# Designing a minibinder against 3-hydroxybutyryl-CoA dehydratase

The target is a bacterial 3-hydroxybutyryl-CoA dehydratase.

Target sequence: MTNITNITFSELKVGDCSHLSHQVTESDIRLFAASSGDNNPVHLDAEYASHTRFGHTIAHGMYSGVLISRVLGTQFPGPGTIYLSQSLNFCAPVLPNDTLTILLEVVALSDHKPVATLSCQITNQDEVVVCKGESVVLVPTEKQTVAMPPLPAFTEVDH

Starting binder, a minibinder of 92 residues: IDVAITWRRAEDEDGNPYIRVRVRIVRDGDDDDDDGALSEDEVRELREQARRAMRQLMRRMREGGVDDDEIERAMNSASRQIREEIRELFRQ

Predicted structure:
């Protein structure tokens, strides 16, 4: 059981940052498609994708946004963070089995509310930038240590 | 397996600034883990991820104007935490 301690607004400073390294598996892509309903064949159908400009399947662009959300909610600032807004620019495709590094950095703190603005950058294993963006979040004001629930397990069903 | 690193500016007991680093290595599937252990390929990938994360950490601290002594202390802390996290995964 993993316990995560959040970071409060009073502790957070401009320039603080967080990294997450995550490999995007083919299973991740299928699970995201299943849960979201986004079954665009460029993500799921190798034959179809082979005829696109990409030449192979690619991950959903919004999967990059999901990874940013994961960092904010589970790591930095962590539990108690409330998403206010997100911008995303998709700079390069994410391929199955790419290892992504998600970097968030605090670039501004509000004088009036516990609101932080974070720059977001995602690179692959070749240091190619695949996504850039900006998150605006309501930062927790109370220090908490929470027991993180285990991720649910799923099995893909054959016909 | 995912590598997470967070760093923040903090103060020690004497009020001196330092960089506080938190490292976590996240592994899924502990109840239904068929192999129970990491393969050699998974260990190699984990070590590569950790080296990349450390390099990015150092670069960001330099870009943020952190002085060399603070960077050295932060990198030593991160390296120690990575070794401890890897050891826990192997149960040596």
């Amino acid at each position: 059981m993993t316990n995560i301690t959040n970071i409060t607004f009073s502790e957070l400073k401009v320039g603080d940052c967080s990294h997450l390294s995550h490999q995007v598996t083919e299973s991740d892509i299928r699970l995201f498609a299943a849960s979201s309903g986004d079954n665009n064949p460029v993500h799921l159908d190798a034959e179809y994708a082979s005829h696109t400009r990409f030449g192979h399947t690619i991950a959903h662009g919004m999967y990059s946004g999901v990874l940013i959300s994961r960092v904010l909610g589970t790591q930095f600032p962590g539990p108690g963070t409330i998403y206010l807004s997100q911008s995303l620019n998709f700079c390069a495709p994410v391929l199955p089995n790419d290892t992504l590094t998600i970097l968030l950095e605090v670039v501004a703190l509000s004088d009036h509310k516990p609101v932080a603005t974070l720059s977001c950058q995602i690179t692959n294993q070749d240091e190619v930038v695949v996504c850039k963006g900006e998150s605006v979040v309501l930062v927790p004001t109370e220090k908490q240590t929470v027991a993180m629930p285990p991720l649910p397990a799923f099995t893909e069903v054959d016909h | 397996i995912d590598v997470a690193i967070t760093w923040r500016r903090a103060e020690d007991e004497d009020g001196n600034p330092y960089i506080r680093v938190r490292v976590r290595i996240v592994r899924d599937g502990d109840d239904d883990d068929d192999d129970g252990a990491l393969s050699e390929d998974e260990v190699r990938e984990l070590r590569e991820q950790a080296r990349r994360a450390m390099r990015q950490l150092m670069r960001r601290m330099r870009e943020g104007g952190v002085d060399d002594d603070e960077i050295e202390r932060a990198m030593n802390s991160a390296s120690r935490q990575i070794r401890e996290e890897i050891r826990e995964l192997f149960r040596q």

Every structure and binding outcome described here is a computational prediction rather than a measurement.

## The start of the first strand and the helix

Placed in the starting binder, D2V+R59G unfavorably shifts predicted binding. D2, on the binder's first strand, lies against target L20, S21 and H22, with a hydrogen bond to H22 and a salt bridge to R70. Valine can form neither bond. Binder R59, on the helix, only grazes target E127, so losing the aspartate is the likelier cause, although the new complex is too uncertain to inspect.

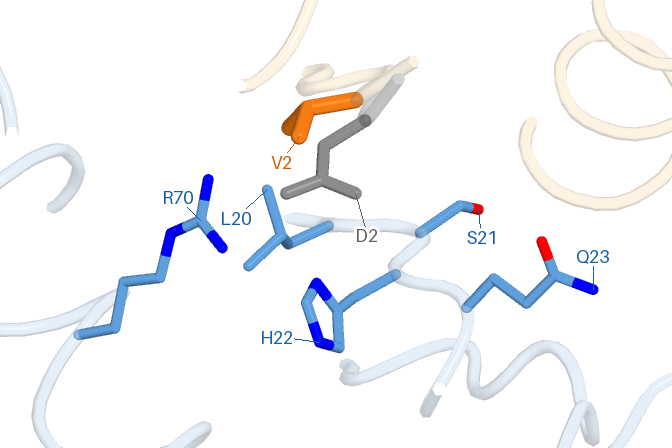
The D2V swap near target L20, S21, H22 and R70, with the old side chain in gray, the new one in orange and target residues in blue. Each close-up shows one of several predicted models, with close polar atoms joined by dashes; a bond that most other predictions lack is treated as absent in the text.

The sequence containing D2Q+V3I+R60L is also predicted to bind more loosely than the start. Glutamine keeps position 2 polar but removes the charge that pairs with target R70. Binder V3 bonds to target S21 through its backbone, which isoleucine could also do, and binder R60 rests against target L103. No reliable arrangement emerges to separate these effects.

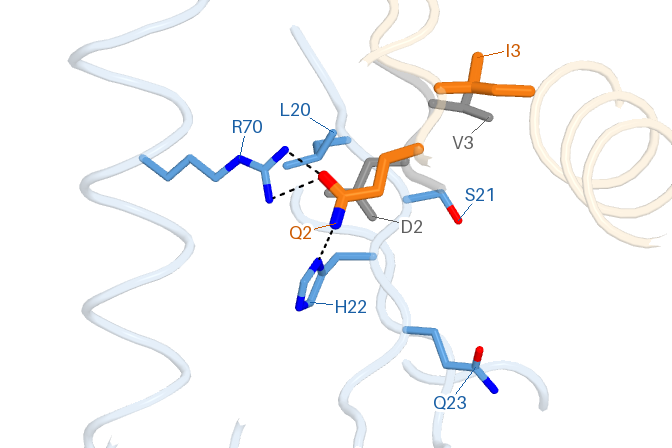
The D2Q and V3I swaps near target L20, S21, H22 and R70.

Modelling A4R+R52V suggests much poorer binding. The small binder A4 sits against target Q75, while R52 on the helix only brushes target T101 and Q125. A long, positive side chain at position 4 may be unwelcome so near target R70, but this is an inference, since the binder finds no well-defined placement.

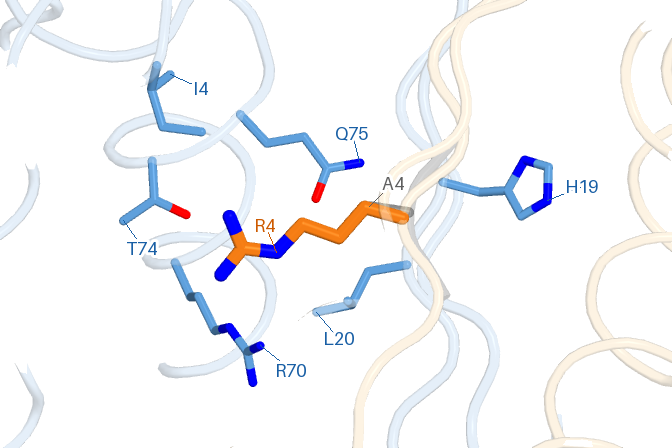
The A4R swap near target L20, R70, T74 and Q75.

Engineered into the starting binder, V3G+R60Y greatly loosens predicted binding. Glycine can still make backbone hydrogen bonds, but its flexibility may weaken the strand where it pairs with target S21. Tyrosine replaces a flexible, charged side chain with a rigid ring beside target L103. Either could matter, and the model is too uncertain to say which.

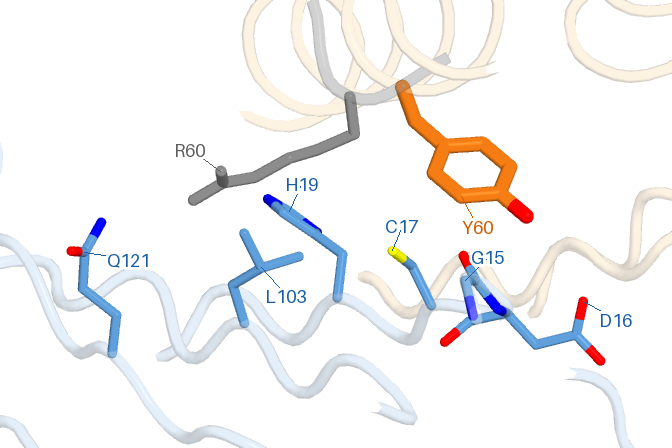
The R60Y swap near target C17, H19 and L103.

The A4P+L57Y form is expected to grip the target far less tightly. Proline lacks a backbone NH and restricts the chain's shape, which probably suits the middle of a paired strand poorly. Tyrosine also adds bulk to the helix where binder L57 only skims target H19. Again, there is no dependable structure to examine.

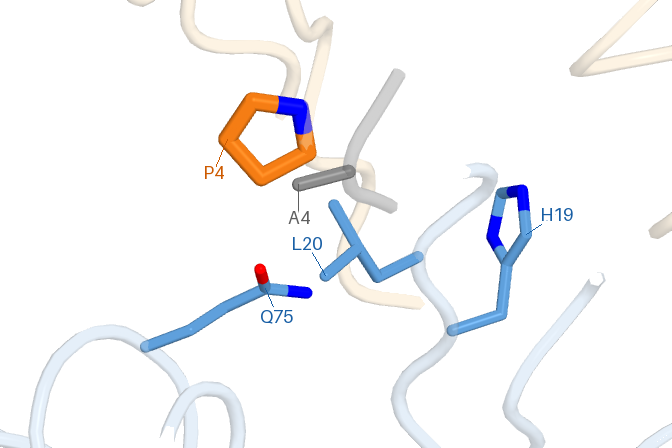
The A4P swap near target H19, L20 and Q75.

A4V+R24Q shifts predicted binding unfavorably. Valine puts a branched side chain where alanine meets target Q75, and glutamine shortens binder R24, which reaches from the second strand to target I4. Valine normally suits strands, and without a settled model of the complex the loss remains unexplained.

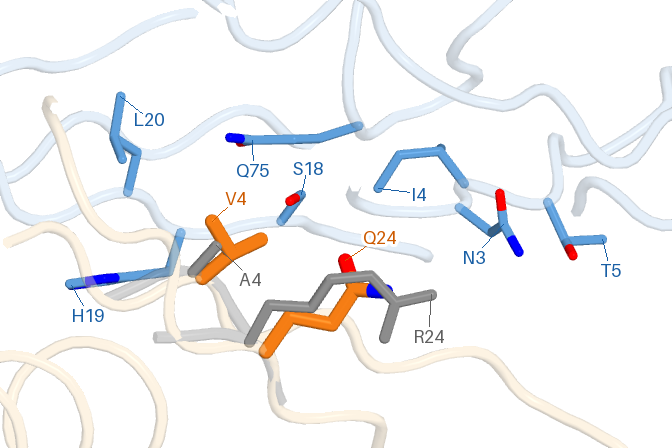
The A4V and R24Q swaps near target I4, L20 and Q75.

The sequence containing V3A+A4G is predicted to bind about as tightly as the start. Binder A3 keeps the backbone pairing with target S21, while G4 only grazes target H19, L20 and Q75. Binder D2 trades its contact with target L20 for closer contact with R70. Side-chain bulk seems dispensable here while the backbone pairing holds. With no gain, the starting binder remains the best design so far.

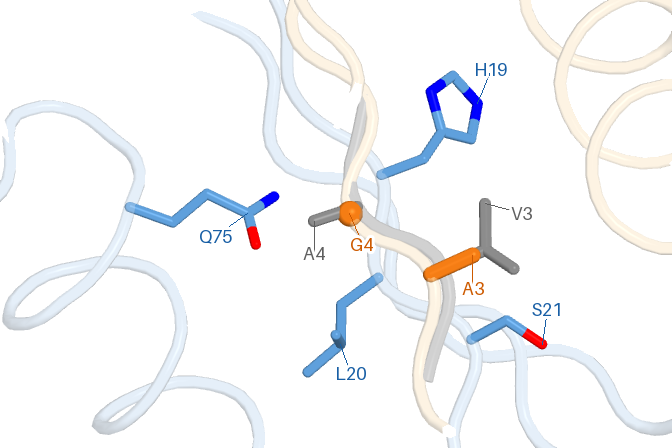
The V3A and A4G swaps near target H19, L20, S21 and Q75.

## Along the first strand and its neighbors

Modelling W7H+V26T suggests much better binding. Like tryptophan, binder H7 lies against target C17 and pairs with its backbone, and position 26 still only brushes target R70. The differences appear nearby, where binder R8 gains a salt bridge to target E11 and binder D2 settles against target R70 at the expense of S21. The smaller ring may let the strand seat better, but the direct contacts do not explain the gain. Both swaps are carried forward.

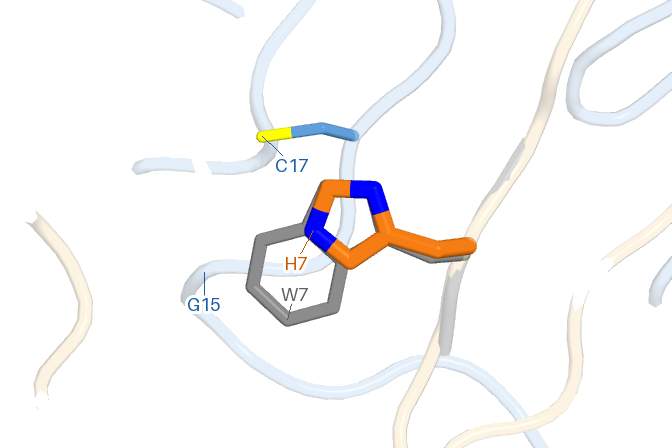
The W7H swap near target G15 and C17.

Engineered into this new best design, A4Y+R8I+D30R tightens predicted binding. Binder Y4 keeps the contact with target Q75, extends to L20 and hydrogen bonds to R70. Binder I8 stays against target D16 and removes a positive charge from beside K143. Binder R20 takes over the salt bridge to target E11, although it too lies near K143.

In the binder's loop, D30 had no lasting contact, whereas R30 forms a salt bridge to target D28. Binder T6 also gains a hydrogen bond to target Q75. Any of the swaps could contribute, and all three are kept.

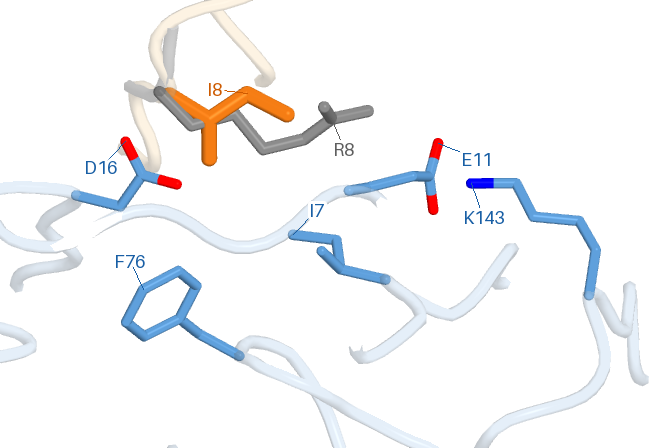
The R8I swap near target I7, E11, D16 and K143.

The D2Q+Y4M form is expected to grip far less tightly than the best design so far. Binder Q2 hydrogen bonds to target H22 and R70 but cannot make the salt bridge. Binder M4 touches target L20, V71 and Q75 but lacks tyrosine's hydrogen bond to R70. On the helix, binder Q49 loses its bond to the backbone of target S21. New hydrogen bonds elsewhere do not compensate, which suggests that the charge pairing with R70 is worth more than neutral substitutes.

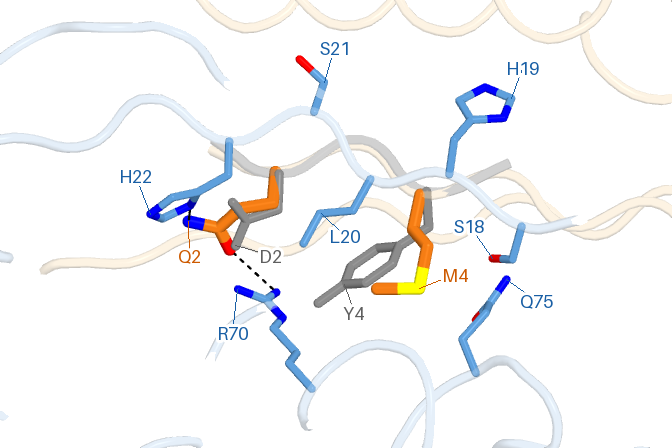
The Y4M and D2Q swaps near target L20, H22, R70 and Q75.

Placed in the best design so far, I8R+R30G+L57T unfavorably shifts predicted binding. The restored binder R8 again lies near target K143, this time without a salt bridge to E11, and binder R20 loses its own bridge to E11. Binder G30 gives up the pairing with target D28, while T57, like leucine, only skims target H19. The lost charge pairs offer a plausible explanation.

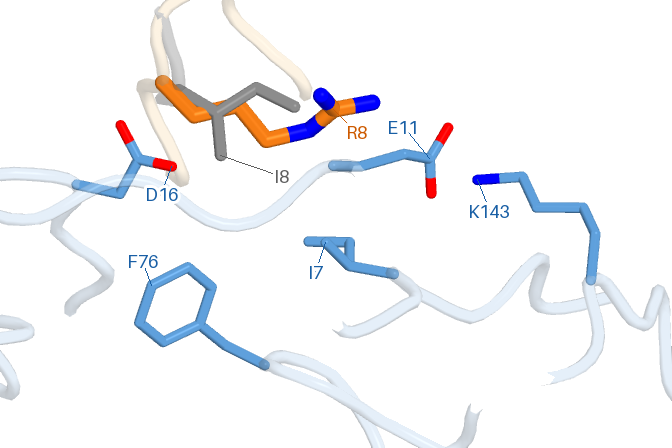
The I8R swap near target I7, E11, D16 and K143.

The sequence containing D2T+I5S+E45N is predicted to bind much more loosely. Threonine removes the charge facing target R70. Serine strips away the nonpolar side chain that binder I5 lays against target H19, and asparagine shortens binder E45, which hydrogen bonds to target T99. Several separate contacts are at risk together, and no trustworthy structure results.

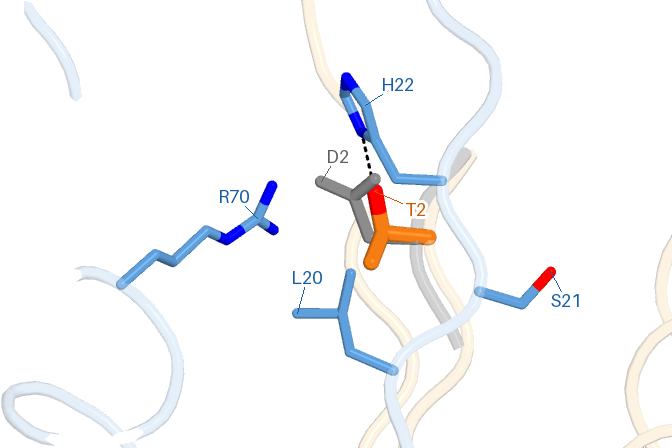
The D2T swap near target L20, S21, H22 and R70.

## The loop, the helix and the strands

Modelling G29P+Q56M suggests better binding. Binder G29 had no lasting contact, whereas P29 rests against target L151 and may also stiffen the loop. On the helix, M56 meets target H19 as glutamine did, but offers the ring a less polar surface. Both swaps plausibly improve nonpolar contact, and they are carried forward together.

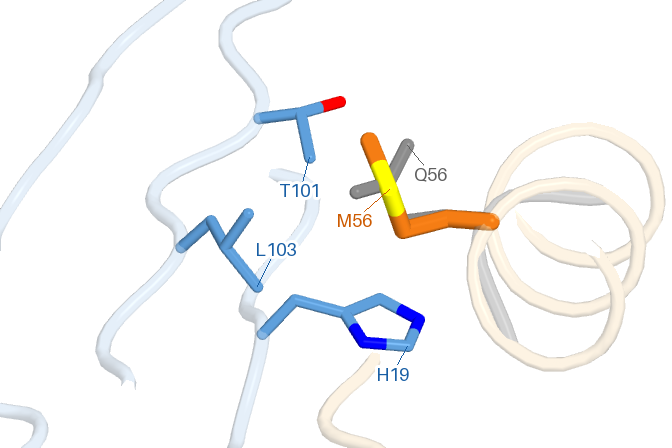
The Q56M swap near target H19, T101 and L103.

Engineered into this updated best design, T6N+E48R+A53I greatly loosens predicted binding. Binder T6 fits against target S18 and F76 and hydrogen bonds to S18 and Q75. Asparagine keeps the bond to S18 but loses the close fit against it, along with the bond to Q75. Binder A53 bonds to target H19 through its backbone, whereas I53 instead presses its side chain against H19 and S21, and binder I5 loses its side-chain contact with H19. Crowding is a possible cause. Position 48 stays clear of the target.

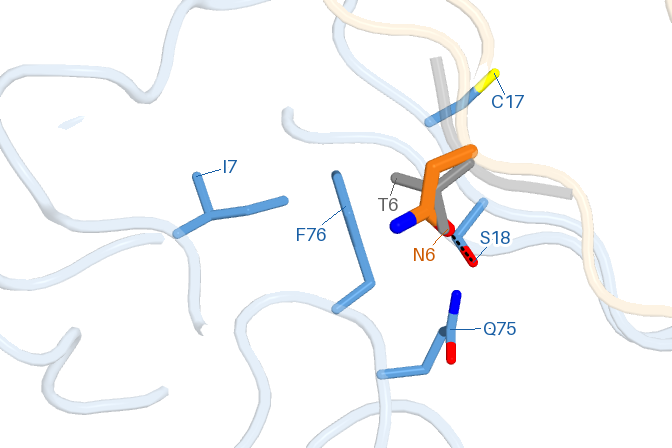
The T6N swap near target S18, Q75 and F76.

The T6N+D14N+D28L form is expected to grip less tightly. Binder L28 removes a negative charge from near the target's own D28, which ought to help, and position 14 has no lasting contact. Here binder N6 hydrogen bonds to both target S18 and Q75, yet again loses threonine's fit against S18. Binder R22 also loses its bonds to the backbone of target T5 and Q75. Shape may therefore matter at position 6 as well as hydrogen bonding.

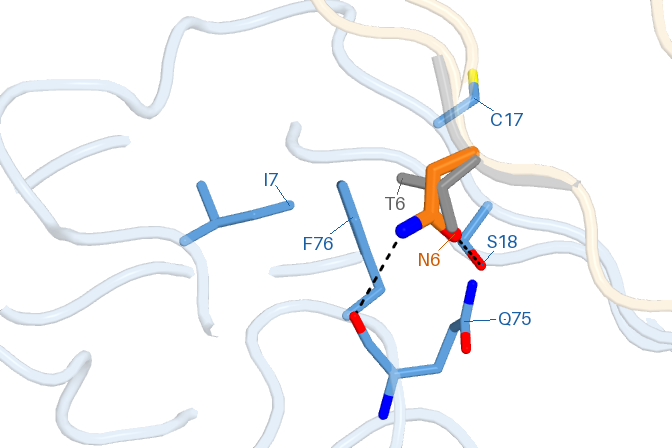
The T6N swap among target I7, C17, S18, Q75 and F76.

T6N+Q49D shifts predicted binding strongly for the worse. Binder Q49 reaches from the helix to hydrogen bond with both the side chain and backbone of target S21, while the shorter aspartate only grazes it. Binder N6 lacks the bond to target Q75, and binder R20 loses its bridge to E11. In all three T6N designs, binder Y4 also lies less closely against target R70. The pattern points to threonine as the better fit, although T6N never appears alone.

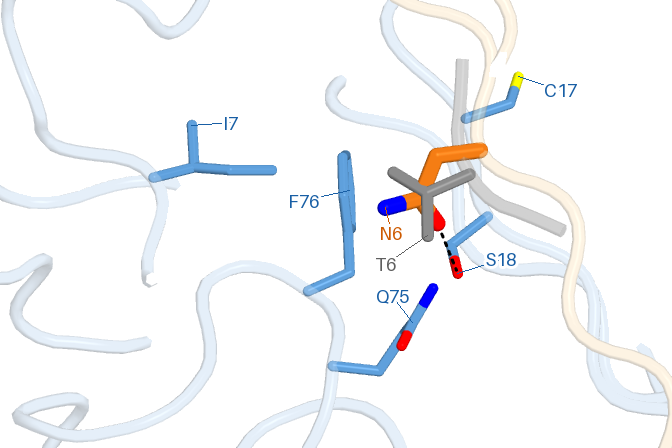
The T6N swap beside target C17, S18, Q75 and F76.

The sequence containing D2Q+P29W+A53Q is predicted to bind far more loosely. It gives up the salt bridge to target R70, puts a large ring where proline meets target L151, and enlarges the small helix residue beside target H19. The complex is too uncertain to apportion the loss, but it agrees with the other designs that replace binder D2 or A53.

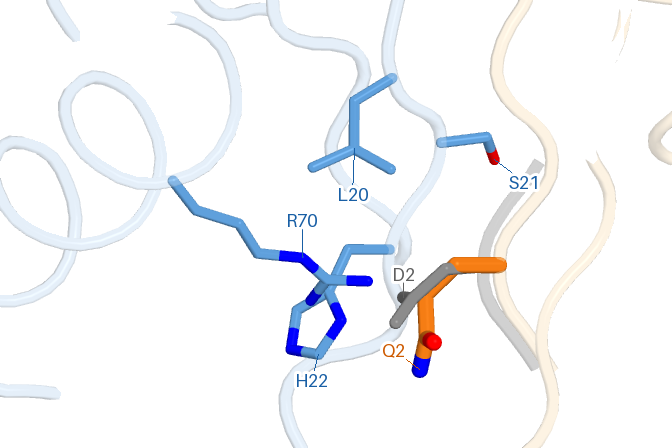
The D2Q swap near target L20, S21, H22 and R70.

Modelling Y4G+R24Q suggests roughly unchanged binding. Binder G4 loses tyrosine's side-chain contacts, including the bond to target R70. However, binder Q24 lies against target I4 and Q75 and bonds to the backbone of T74, and binder D2 draws closer to target H22 and R70. These adjustments may offset the loss, so tyrosine does not appear essential. Neither swap is kept.

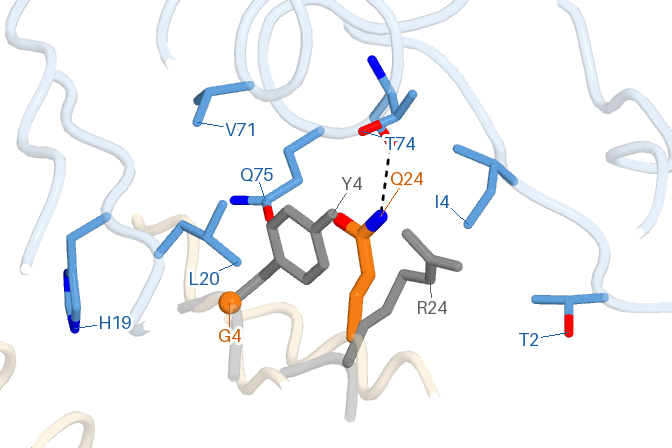
The Y4G and R24Q swaps near target I4, L20, T74 and Q75.

## What this target wants from a binder

The best design overall carries A4Y+W7H+R8I+V26T+G29P+D30R+Q56M. It has a confidently modelled interface and is predicted to bind far better than the start.

Final sequence: IDVYITHIRAEDEDGNPYIRVRVRITRDPRDDDDDGALSEDEVRELREQARRAMRMLMRRMREGGVDDDEIERAMNSASRQIREEIRELFRQ

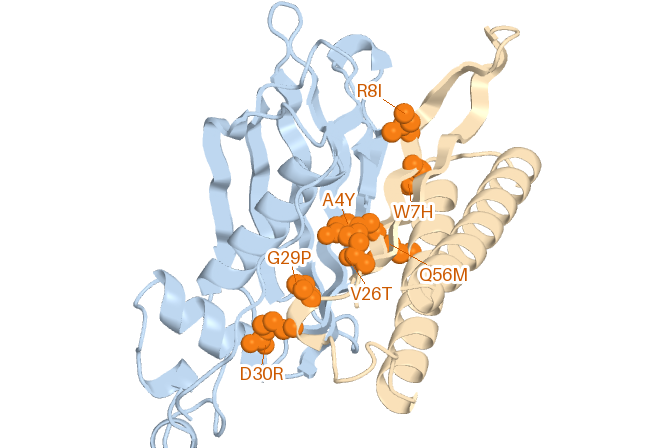
The whole final complex, with the target in pale blue, the binder in pale orange and side chains that differ from the start as orange spheres.

The predictions favor a binder whose first strand pairs with a target strand, joining the backbones of binder positions 3, 5 and 7 to target S21, H19 and C17. Along it they favor aspartate at position 2 for target H22 and R70, isoleucine at 5 against H19, and threonine at 6 among S18, Q75 and F76. Histidine at 7 and isoleucine at 8 accompany improvements, with binder R20 supplying the charge for target E11. Position 4 accommodates tyrosine or glycine, while designs with arginine, proline, valine or methionine there fare worse.

On the helix, the predictions favor a glutamine at 49 that reaches target S21, with a small residue at 53 and methionine at 56 beside target H19. Binder R59 and R60 pair with target E127 and E105 in the final model. In the loop, the favored choices are proline at 29 against target L151 and arginine at 30, which pairs with target D28 when introduced and rests against L31 in the final model.

The predictions argue against removing the charge at position 2, placing asparagine at 6, shortening 49, enlarging 53, or putting proline in the paired strand. Because every design changes several residues, these preferences are inferred from combinations, and those at positions 2 and 6 have the most repeated support.